The binder, a nanobody, covered a patch of helices and adjoining loops on a VOC domain-containing protein from Gammaproteobacteria. Histidines, asparagines and a few charged side chains lie there among hydrophobic ones.

Target sequence: MTQKSAKPEKMSWLIPYLIVSDAGATAHFYQHNFGFEILSTAKDDAGKIFHAELRYKDIVIMCGNAGVDGDTAKPPLQGHFVSPVTLYFYHDDVDALYDFLQNNNVGVDAPPTNEFWGDRVINLKDLDGHRLCFATHVADHP

Starting nanobody sequence: QVQLVETGGGLVQPGGSLRLSCTASGFKNNIFLFTWYRQAPGKQRELVAVIITYVDYINYTDSVRGRFTISRDNTKNMVYLQMNSLKPEDTAVYYCNVNLGNSWGQGTQVTVSS

The two are predicted to dock like this:
């Protein structure tokens, strides 16, 4: 008997789902600046994107527009709060990423910093105030 | 070095129109993202309109869809917001942003009053 998998092969076992103001804008921002692959989008009758699925290496994240199906959750900026969640991504070379972002004048909180746990990190916020961290592990002897 | 200057605001009656302009200077590379935000007194800044330059993606917050049009001039690093059928609820300071950078201009005041 063929056993059906509980998870589609292309998905990760944990998928953060971000509530955003504009799923199309979010998807393109992540693809352009961080190399995410846009796996799929869903469009309304007007052809506007309201849901997107993105892949970063072997990890999937999703986003959807606020207000769908009676959900009252709001993105941080619209809801007037600082997000208590940071999406922490490892990256092959955060210094190169930082240079790319600076060349495009994309807002980054501070230049790359070595943290006491052995990661070199940069932090920024997306269009809706979701907190992103990209890190390269650099210390073998903390 | 990055400077954003918003112009075109003013006082108008409900149903009126305004065209906002944003001039961006000091960029080293191509601009890939233009956004308009607005901030009403006592409220937080909210996204109004967005254009992604390299795929011609355009979208709007629901409250302005069908009334506002974002556009750009590729040769001058300028973005515009054509605002038609203005309502008192549109009263705010309007700000542009480029590439989601840390720099902000002083904004341009739009006041819609009967």
């Amino acid at each position: 008997m063929t056993q059906k998998s509980a998870k589609p092969e292309k998905m990760s076992w944990l998928i953060p789902y971000l509530i955003v103001s504009d799923a199309g804008a979010t998807a393109h921002f992540y693809q352009h600046n961080f190399g995410f692959e846009i796996l799929s989008t869903a469009k309304d009758d007007a052809g506007k994107i309201f849901h997107a699925e993105l892949r970063y290496k072997d990890i999937v994240i999703m986003c959807g527009n606020a207000g769908v199906d009676g959900d009252t959750a709001k993105p941080p900026l619209q809801g007037h709060f600082v997000s208590p969640v940071t999406l922490y991504f490892y990256h092959d070379d955060v210094d190169a990423l930082y240079d790319f972002l600076q060349n495009n004048n994309v807002g980054v909180d501070a230049p790359p910093t070595n943290e006491f746990w052995g990661d070199r990190v940069i932090n920024l916020k997306d269009l809706d105030g979701h907190r992103l961290c990209f890190a390269t592990h650099v210390a073998d002897h903390p | 070095q990055v400077q954003l200057v918003e112009t075109g605001g003013g006082l108008v009656q409900p149903g009126g129109s305004l065209r906002l302009s944003c001039t961006a200077s000091g960029f080293k590379n191509n601009i890939f993202l233009f956004t308009w935000y607005r901030q009403a007194p006592g409220k937080q800044r909210e996204l109004v309109a967005v254009i992604i330059t390299y795929v011609d993606y355009i979208n709007y917050t629901d409250s302005v869809r069908g009334r506002f049009t974002i556009s750009r001039d590729n040769t001058k690093n300028m973005v515009y917001l054509q605002m038609n059928s203005l309502k008192p609820e549109d009263t705010a300071v309007y700000y542009c942003n480029v590439n989601l950078g840390n720099s902000w201009g002083q904004g341009t005041q739009v006041t819609v009053s009967s």

Residues are numbered sequentially along each chain, not by an antibody numbering scheme. All structures and binding outcomes here are computed predictions, with no measured affinities behind them. Each design was built from and compared with the reference, the best design up to that point, beginning with the starting nanobody.

## Design 1: Tyr57Lys/Gly101Leu

Tyr57, in the binder's CDR2, hydrogen-bonded to target Asp22 and lay against Gly24, Ala25 and His28. Gly101, in CDR3, only grazed target residues Asn105 to Gly107. Swapping them for lysine and leucine greatly reduced predicted binding.

The complex could not be modelled reliably, so there were no new contacts to read. Lysine might pair with an aspartate, but it lacks tyrosine's flat ring, and leucine adds bulk where there had been no side chain. Either could have been responsible.

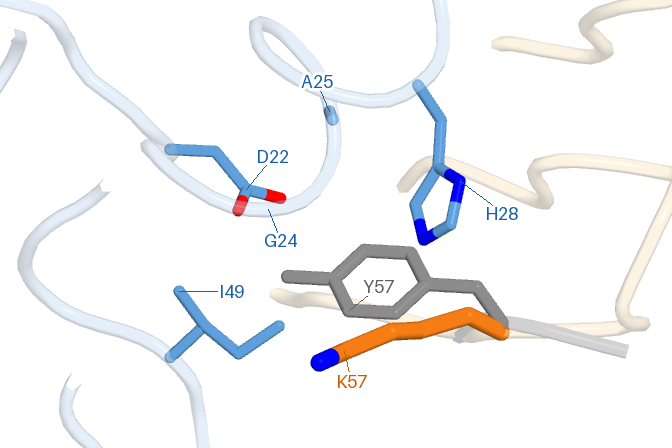
Tyr57Lys, overlaid on the reference pose near target Asp22, Gly24, Ala25 and His28, with the old side chain gray, the new one orange and target residues blue. Each close-up shows one of several predicted models, with close polar atoms joined by dashes; the text goes by what most predictions agree on, which may be fewer bonds.

## Design 2: Asn59Ser

Binder Asn59, also in CDR2, rested against target Asp22 and hydrogen-bonded to it. With serine in its place, the modelled interaction became much stronger.

Ser59 kept the hydrogen bond with less bulk. Next door, the backbone of binder Tyr60 gained a hydrogen bond to target Lys48, while binder Tyr57 lost touch with Ala25. The shorter side chain probably let this strand settle closer to the target loop carrying Lys48. This design became the reference.

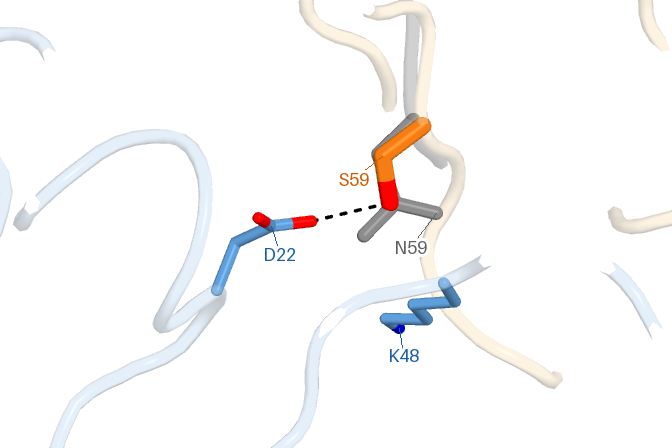
Asn59Ser with target Asp22 and Lys48.

## Design 3: Leu100Tyr/Asn102Arg

In CDR3, Leu100 nestled against target Phe29, Asp126 and Leu127 and made a backbone-to-backbone hydrogen bond with Gly107. Binder Asn102 touched Gly107 and hydrogen-bonded to the backbone of target Val108. The pair of swaps was predicted to be highly damaging.

No dependable binding arrangement emerged. Both new side chains are larger, and they may have crowded a place where the two backbones must approach closely, although their effects could not be separated.

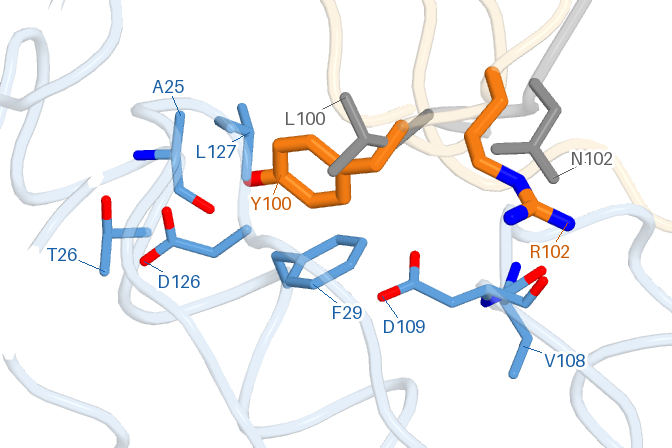
Leu100Tyr/Asn102Arg, overlaid on the reference pose near target Phe29, Val108, Asp126 and Leu127.

## Design 4: Leu33Asn/Tyr57Phe

In the reference, CDR1 residue Leu33 made a hydrophobic contact with target Leu127. Binder Tyr57 hydrogen-bonded to target Asp22 and touched Gly24 and Ile49. The design carrying asparagine and phenylalanine at these positions was predicted to bind far more weakly.

Its placement on the target was too uncertain to interpret. Phenylalanine lacks the hydroxyl that can bond to a carboxylate, and asparagine is a polar substitute for a greasy side chain, so both swaps plausibly had a cost.

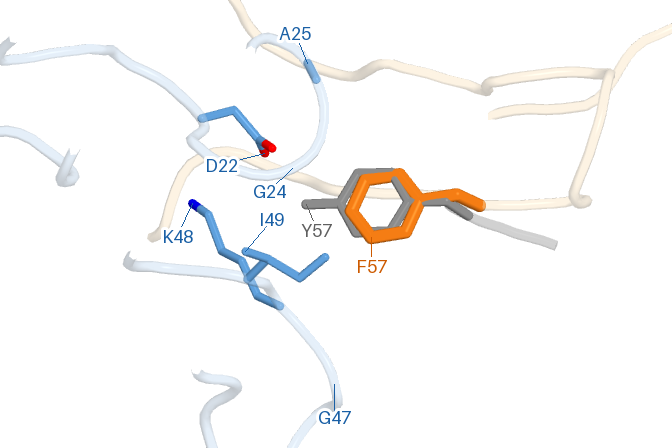
Tyr57Phe, overlaid on the reference pose near target Asp22, Gly24 and Ile49.

## Design 5: Asn30Gly/Tyr57His

Asn30, in CDR1, merely brushed target Asn104. It became glycine, while binder Tyr57, the partner of target Asp22, Gly24 and Ile49, became histidine. Predicted binding fell sharply.

Gly30 made no consistent contact. His57 still hydrogen-bonded to Asp22, but it lay against Gly24, Ala25 and His28 and no longer reached Ile49. The bond from binder Tyr60 to target Lys48 disappeared, and gains elsewhere, including a bond from binder Gln44 to the backbone of target Phe81, did not compensate. Tyrosine's length may matter as well as its hydrogen bond, though glycine could also have loosened CDR1.

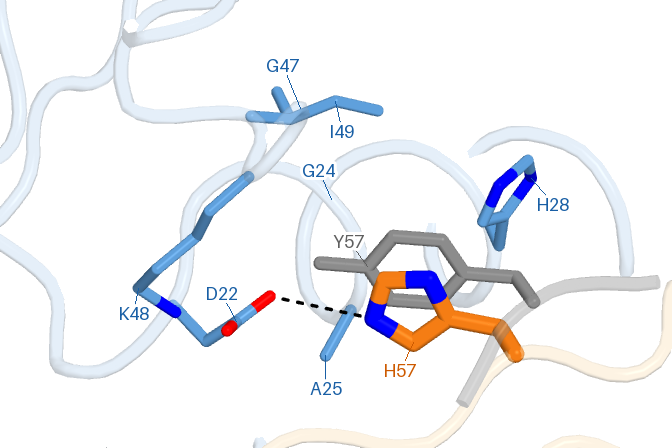
Tyr57His with target Asp22, Gly24, Ala25, His28 and Ile49.

## Design 6: Tyr54Phe/Ser59Tyr

Tyr54, in CDR2, hydrogen-bonded to the backbone of target His28 and leaned on His32. Binder Ser59 hydrogen-bonded to target Asp22. Together, the two swaps were predicted to impair binding severely.

Phe54 touched His28 and His32, and Tyr59 touched Ser21 and Asp22, but neither made a hydrogen bond. Binder Tyr60 also lost its bond to target Lys48. Surface contact apparently could not replace these polar links, and a large ring at position 59 may have undone the close approach that serine allowed.

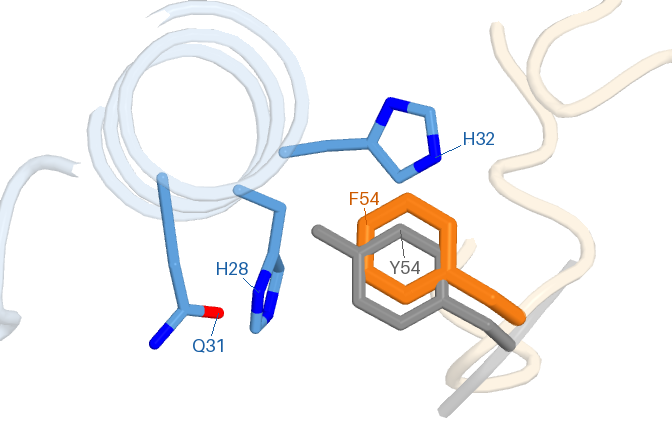
Tyr54Phe with target His28, Gln31 and His32.

## Design 7: Lys28Thr

Lys28, in CDR1, had only a glancing contact with target Asn105. Swapping it for threonine left predicted binding essentially unchanged.

Thr28 was similarly peripheral, just skimming target Asn103. Neither length nor positive charge seemed important at this edge of the interface. The swap was not carried forward.

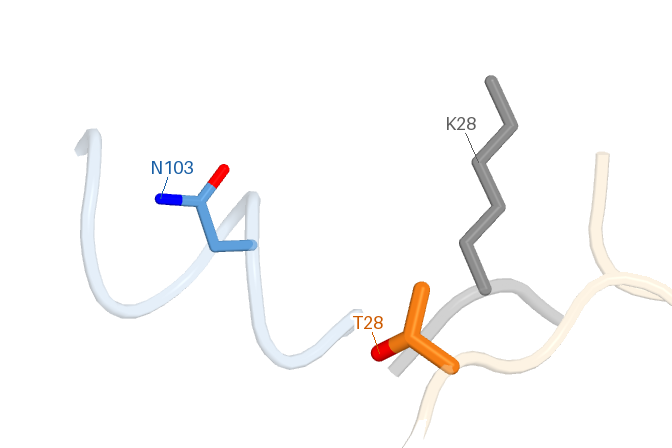
Lys28Thr with target Asn103.

## Design 8: Asn29Pro/Val50Asn

Asn29, in CDR1, lay against target Asn103 and hydrogen-bonded to its backbone. Val50, in CDR2, touched target Ala25. With proline and asparagine installed, the modelled interaction was much weaker.

Pro29 only grazed target Asn105 and Gly107, and Asn50 hardly reached His80. Binder Phe27 came away from Asn105, and the bonds from binder Ser59 to Asp22 and Tyr60 to Lys48 were lost. Proline may have distorted CDR1, or a polar amide may have suited the nonpolar Ala25 surface poorly.

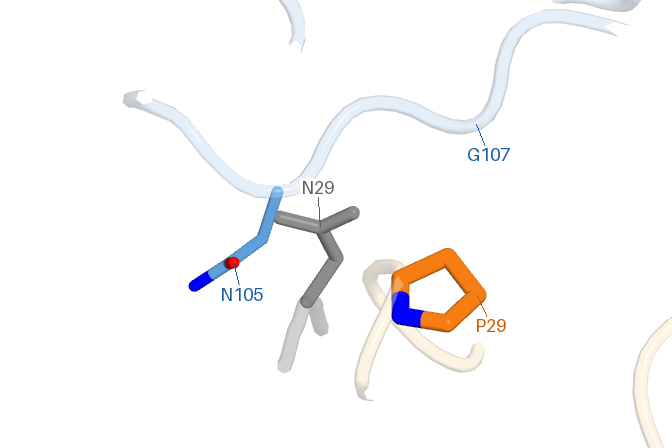
Asn29Pro with target Asn105 and Gly107, the old binder overlaid on the new pose.

## Design 9: Phe32Val/Tyr54Phe

The ring of CDR1 residue Phe32 sat among target Phe29, His32, Asn33 and Val106. Binder Tyr54 touched the same histidine and bonded to the backbone of target His28. This combination was predicted to bind much more weakly than the reference.

Val32 reached only His32. Phe54 again touched both histidines without a hydrogen bond, and binder Leu100 lost contact with target Asp126. Valine was probably too short to fill the space left by the ring, but the missing hydroxyl at position 54 may have shared the blame.

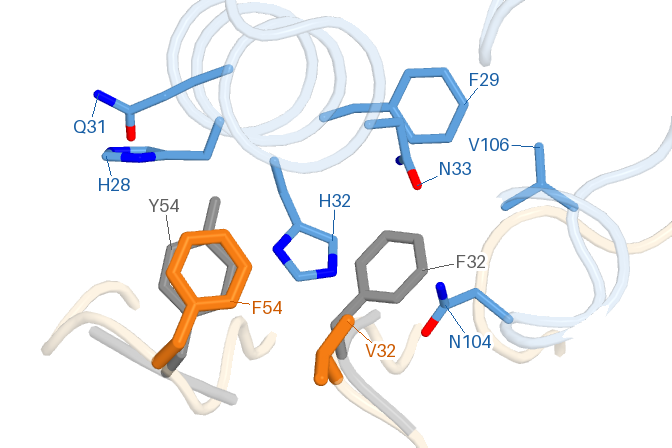
Phe32Val/Tyr54Phe with target His28, Phe29, His32, Asn33 and Val106.

## Design 10: Val50Tyr/Asn99His

Binder Val50 touched target Ala25, and Asn99, in CDR3, hydrogen-bonded to the backbone of target Asn104. Replacing them with tyrosine and histidine reduced predicted binding.

The nanobody shifted on the target. Tyr50 hydrogen-bonded to Ser21 and Gln78 and touched Leu77, while His99 kept the Asn104 bond and added contact with Val106 and a backbone bond to Gly107. However, binder Phe32 lost target Val106, Ile52 lost His28, and Gln44 lost His80. The larger side chains seem to have made their new contacts at the expense of the existing fit.

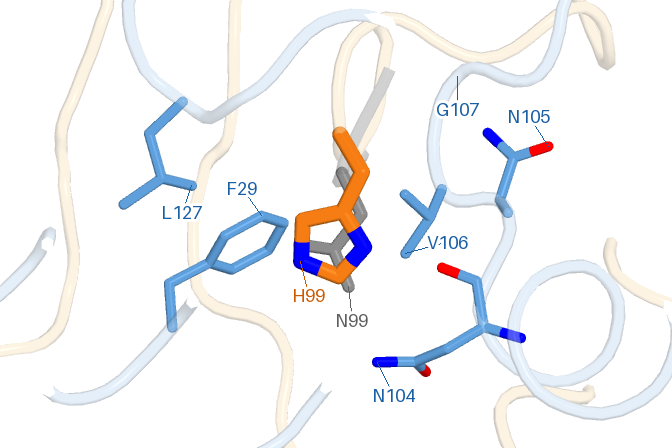
Asn99His with target Asn104, Val106 and Gly107, the old binder overlaid on the new pose.

## Design 11: Tyr57Leu

Binder Tyr57, which bonded to target Asp22 and touched Gly24 and Ile49, was now swapped alone. Leucine was predicted to be very damaging.

Leu57 touched Gly24 and Ala25, with no bond to Asp22 and no contact with Ile49. Target Lys48 lost both its hydrogen bond to binder Tyr60 and its salt bridge to binder Asp62. This single swap showed that position 57 mattered in its own right. Tyrosine's ring and hydroxyl probably bridge Asp22 and Ile49, helping to hold the neighboring framework against the target.

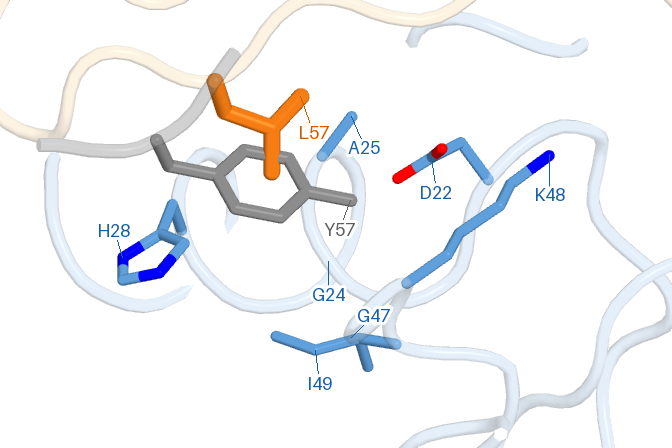
Tyr57Leu with target Asp22, Gly24, Ala25, Lys48 and Ile49.

## Design 12: Phe32Trp

Binder Phe32, surrounded by target Phe29, His32, Asn33 and Val106, was enlarged to tryptophan. The modelled interaction got weaker.

Trp32 kept Phe29 and His32 but lost Asn33 and Val106, and binder Tyr54 no longer bonded to the backbone of target His28. The larger ring system probably could not seat as deeply and disturbed its CDR2 neighbor.

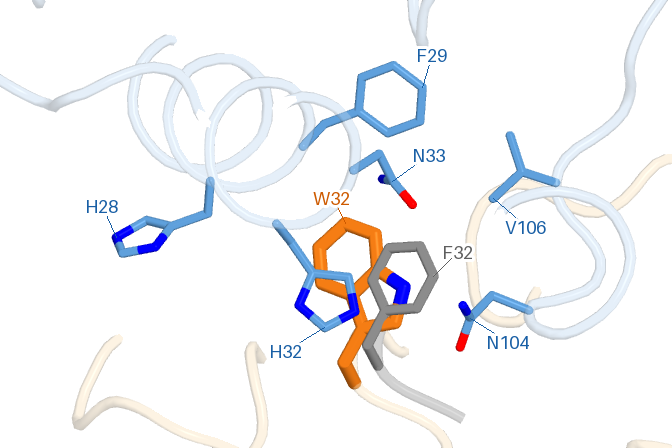
Phe32Trp with target His28, Phe29, His32, Asn33 and Val106.

## Design 13: Phe32Leu

The same binder phenylalanine, set between target Phe29, His32, Asn33 and Val106, was next swapped for leucine. Predicted binding dropped steeply.

Like valine, Leu32 retained only His32. Hydrophobicity alone was evidently insufficient. The variants together suggest that this site suits a flat aromatic ring of phenylalanine's size, with tryptophan a partial substitute and the smaller aliphatic side chains poor ones.

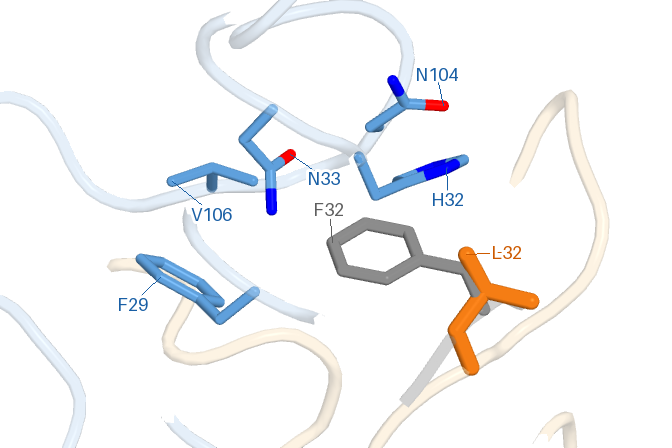
Phe32Leu with target Phe29, His32, Asn33 and Val106.

## Design 14: Asn29Phe/Leu100Ala

Binder Asn29 hydrogen-bonded to the backbone of target Asn103. Binder Leu100 touched target Phe29, Asp126 and Leu127 and shared a backbone bond with Gly107. With phenylalanine and alanine at these positions, the design was predicted to bind more tightly.

The binder's new Phe29 gave up the hydrogen bond and lay against target Asn104 and Asn105, while binder Phe27 lost its Asn105 contact. Ala100 kept the contact with target Phe29 and the bond to Gly107, but let go of Asp126 and Leu127. The new ring may have covered the asparagines well, or alanine may have eased the approach of CDR3; neither swap was tried alone. Both were carried into the new reference.

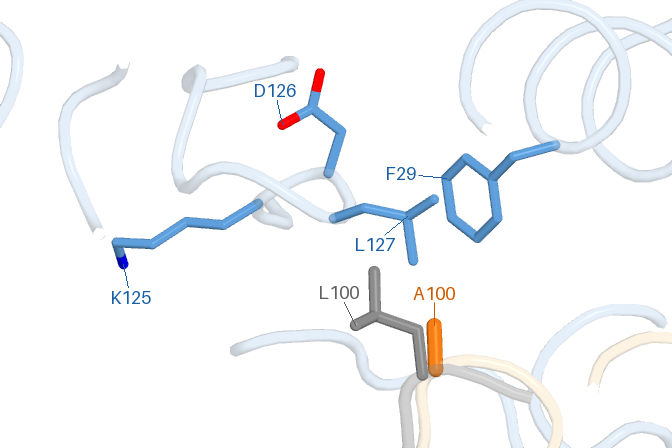
Leu100Ala with target Phe29, Asp126 and Leu127.

## Design 15: Asn30Ser/Phe34Asn

Binder Asn30 had only a marginal contact with target Asn104, and Phe34, also in CDR1, had no persistent target contact. The swaps to serine and asparagine were predicted to impair binding heavily.

No trustworthy model of the complex resulted, and the old contacts do not explain the loss. A hydrophobic residue at position 34 commonly points into a nanobody's core, so asparagine may have undermined the support for CDR1. A contribution from Ser30 could not be excluded.

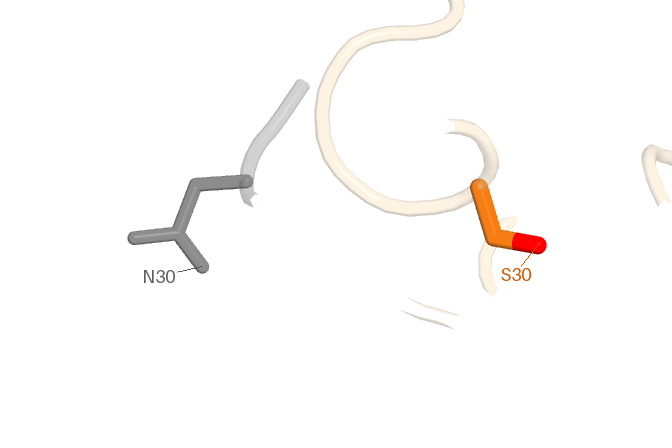
Asn30Ser, overlaid on the reference pose, with no target residue near enough to be drawn.

## Design 16: Tyr54Met

Binder Tyr54, which bonded to the backbone of target His28 and rested on His32, was swapped for methionine. Predicted binding was reduced.

Met54 scarcely reached His32 and made no hydrogen bond. Binder Phe32 lost target Phe29, Leu33 lost Leu127, and Arg65 lost Ala46, while new contacts formed with target His80 and Val108. Methionine and phenylalanine both lacked the bond to His28, which suggests that tyrosine's hydroxyl helps fix the binder against this helix.

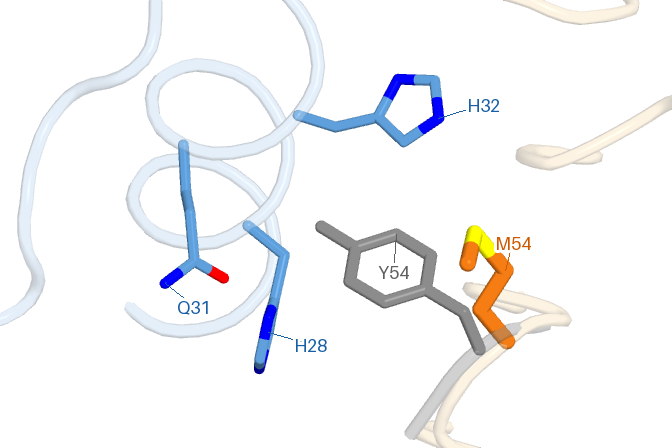
Tyr54Met with target His28, Gln31 and His32.

## The best design

Design 14 was the best overall, carrying Asn29Phe/Asn59Ser/Leu100Ala. It was predicted to bind far more tightly than the starting nanobody, with moderate confidence in the modelled interface.

Final sequence: QVQLVETGGGLVQPGGSLRLSCTASGFKFNIFLFTWYRQAPGKQRELVAVIITYVDYISYTDSVRGRFTISRDNTKNMVYLQMNSLKPEDTAVYYCNVNAGNSWGQGTQVTVSS

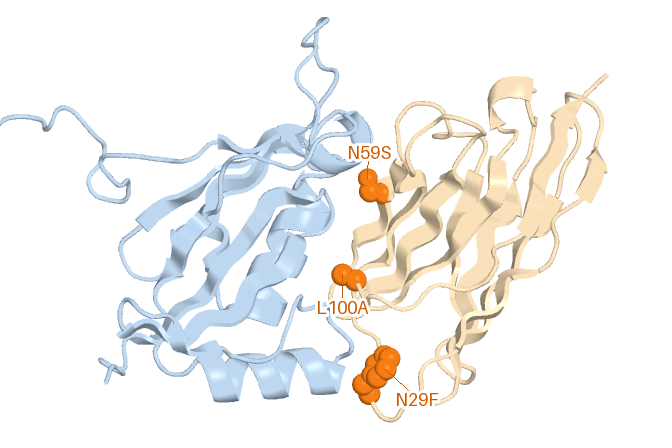
The final complex, with the target pale blue, the binder pale orange and the side chains that differ from the start as orange spheres.

## What this target wants

The predictions favor aromatic side chains along the target helix running from Gly24 to Asn33. Binder position 32 is best filled by phenylalanine, reaching target Phe29, His32, Asn33 and Val106. Position 54 favors tyrosine, bonded to the His28 backbone, and position 57 favors tyrosine spanning Asp22 and Ile49.

At binder position 59, they favor a small hydrogen-bonding serine beside target Asp22. In the final model, the adjacent framework engaged target Lys48 through Tyr60 and Asp62, and Asp44 through Arg65. CDR3 bonded to the target's Asn104 to Gly107 stretch through Val98, Asn99 and Ala100. Alanine at binder position 100 and phenylalanine at 29 were favored as a pair, while position 28 tolerated threonine.

The predictions argue against resizing binder Phe32 or replacing either Tyr54 or Tyr57. Less certainly, since these swaps came in pairs, they also discourage added bulk at binder positions 50, 59 and 99 to 102, proline at 29, and polar replacements for Leu33, Phe34 or Val50.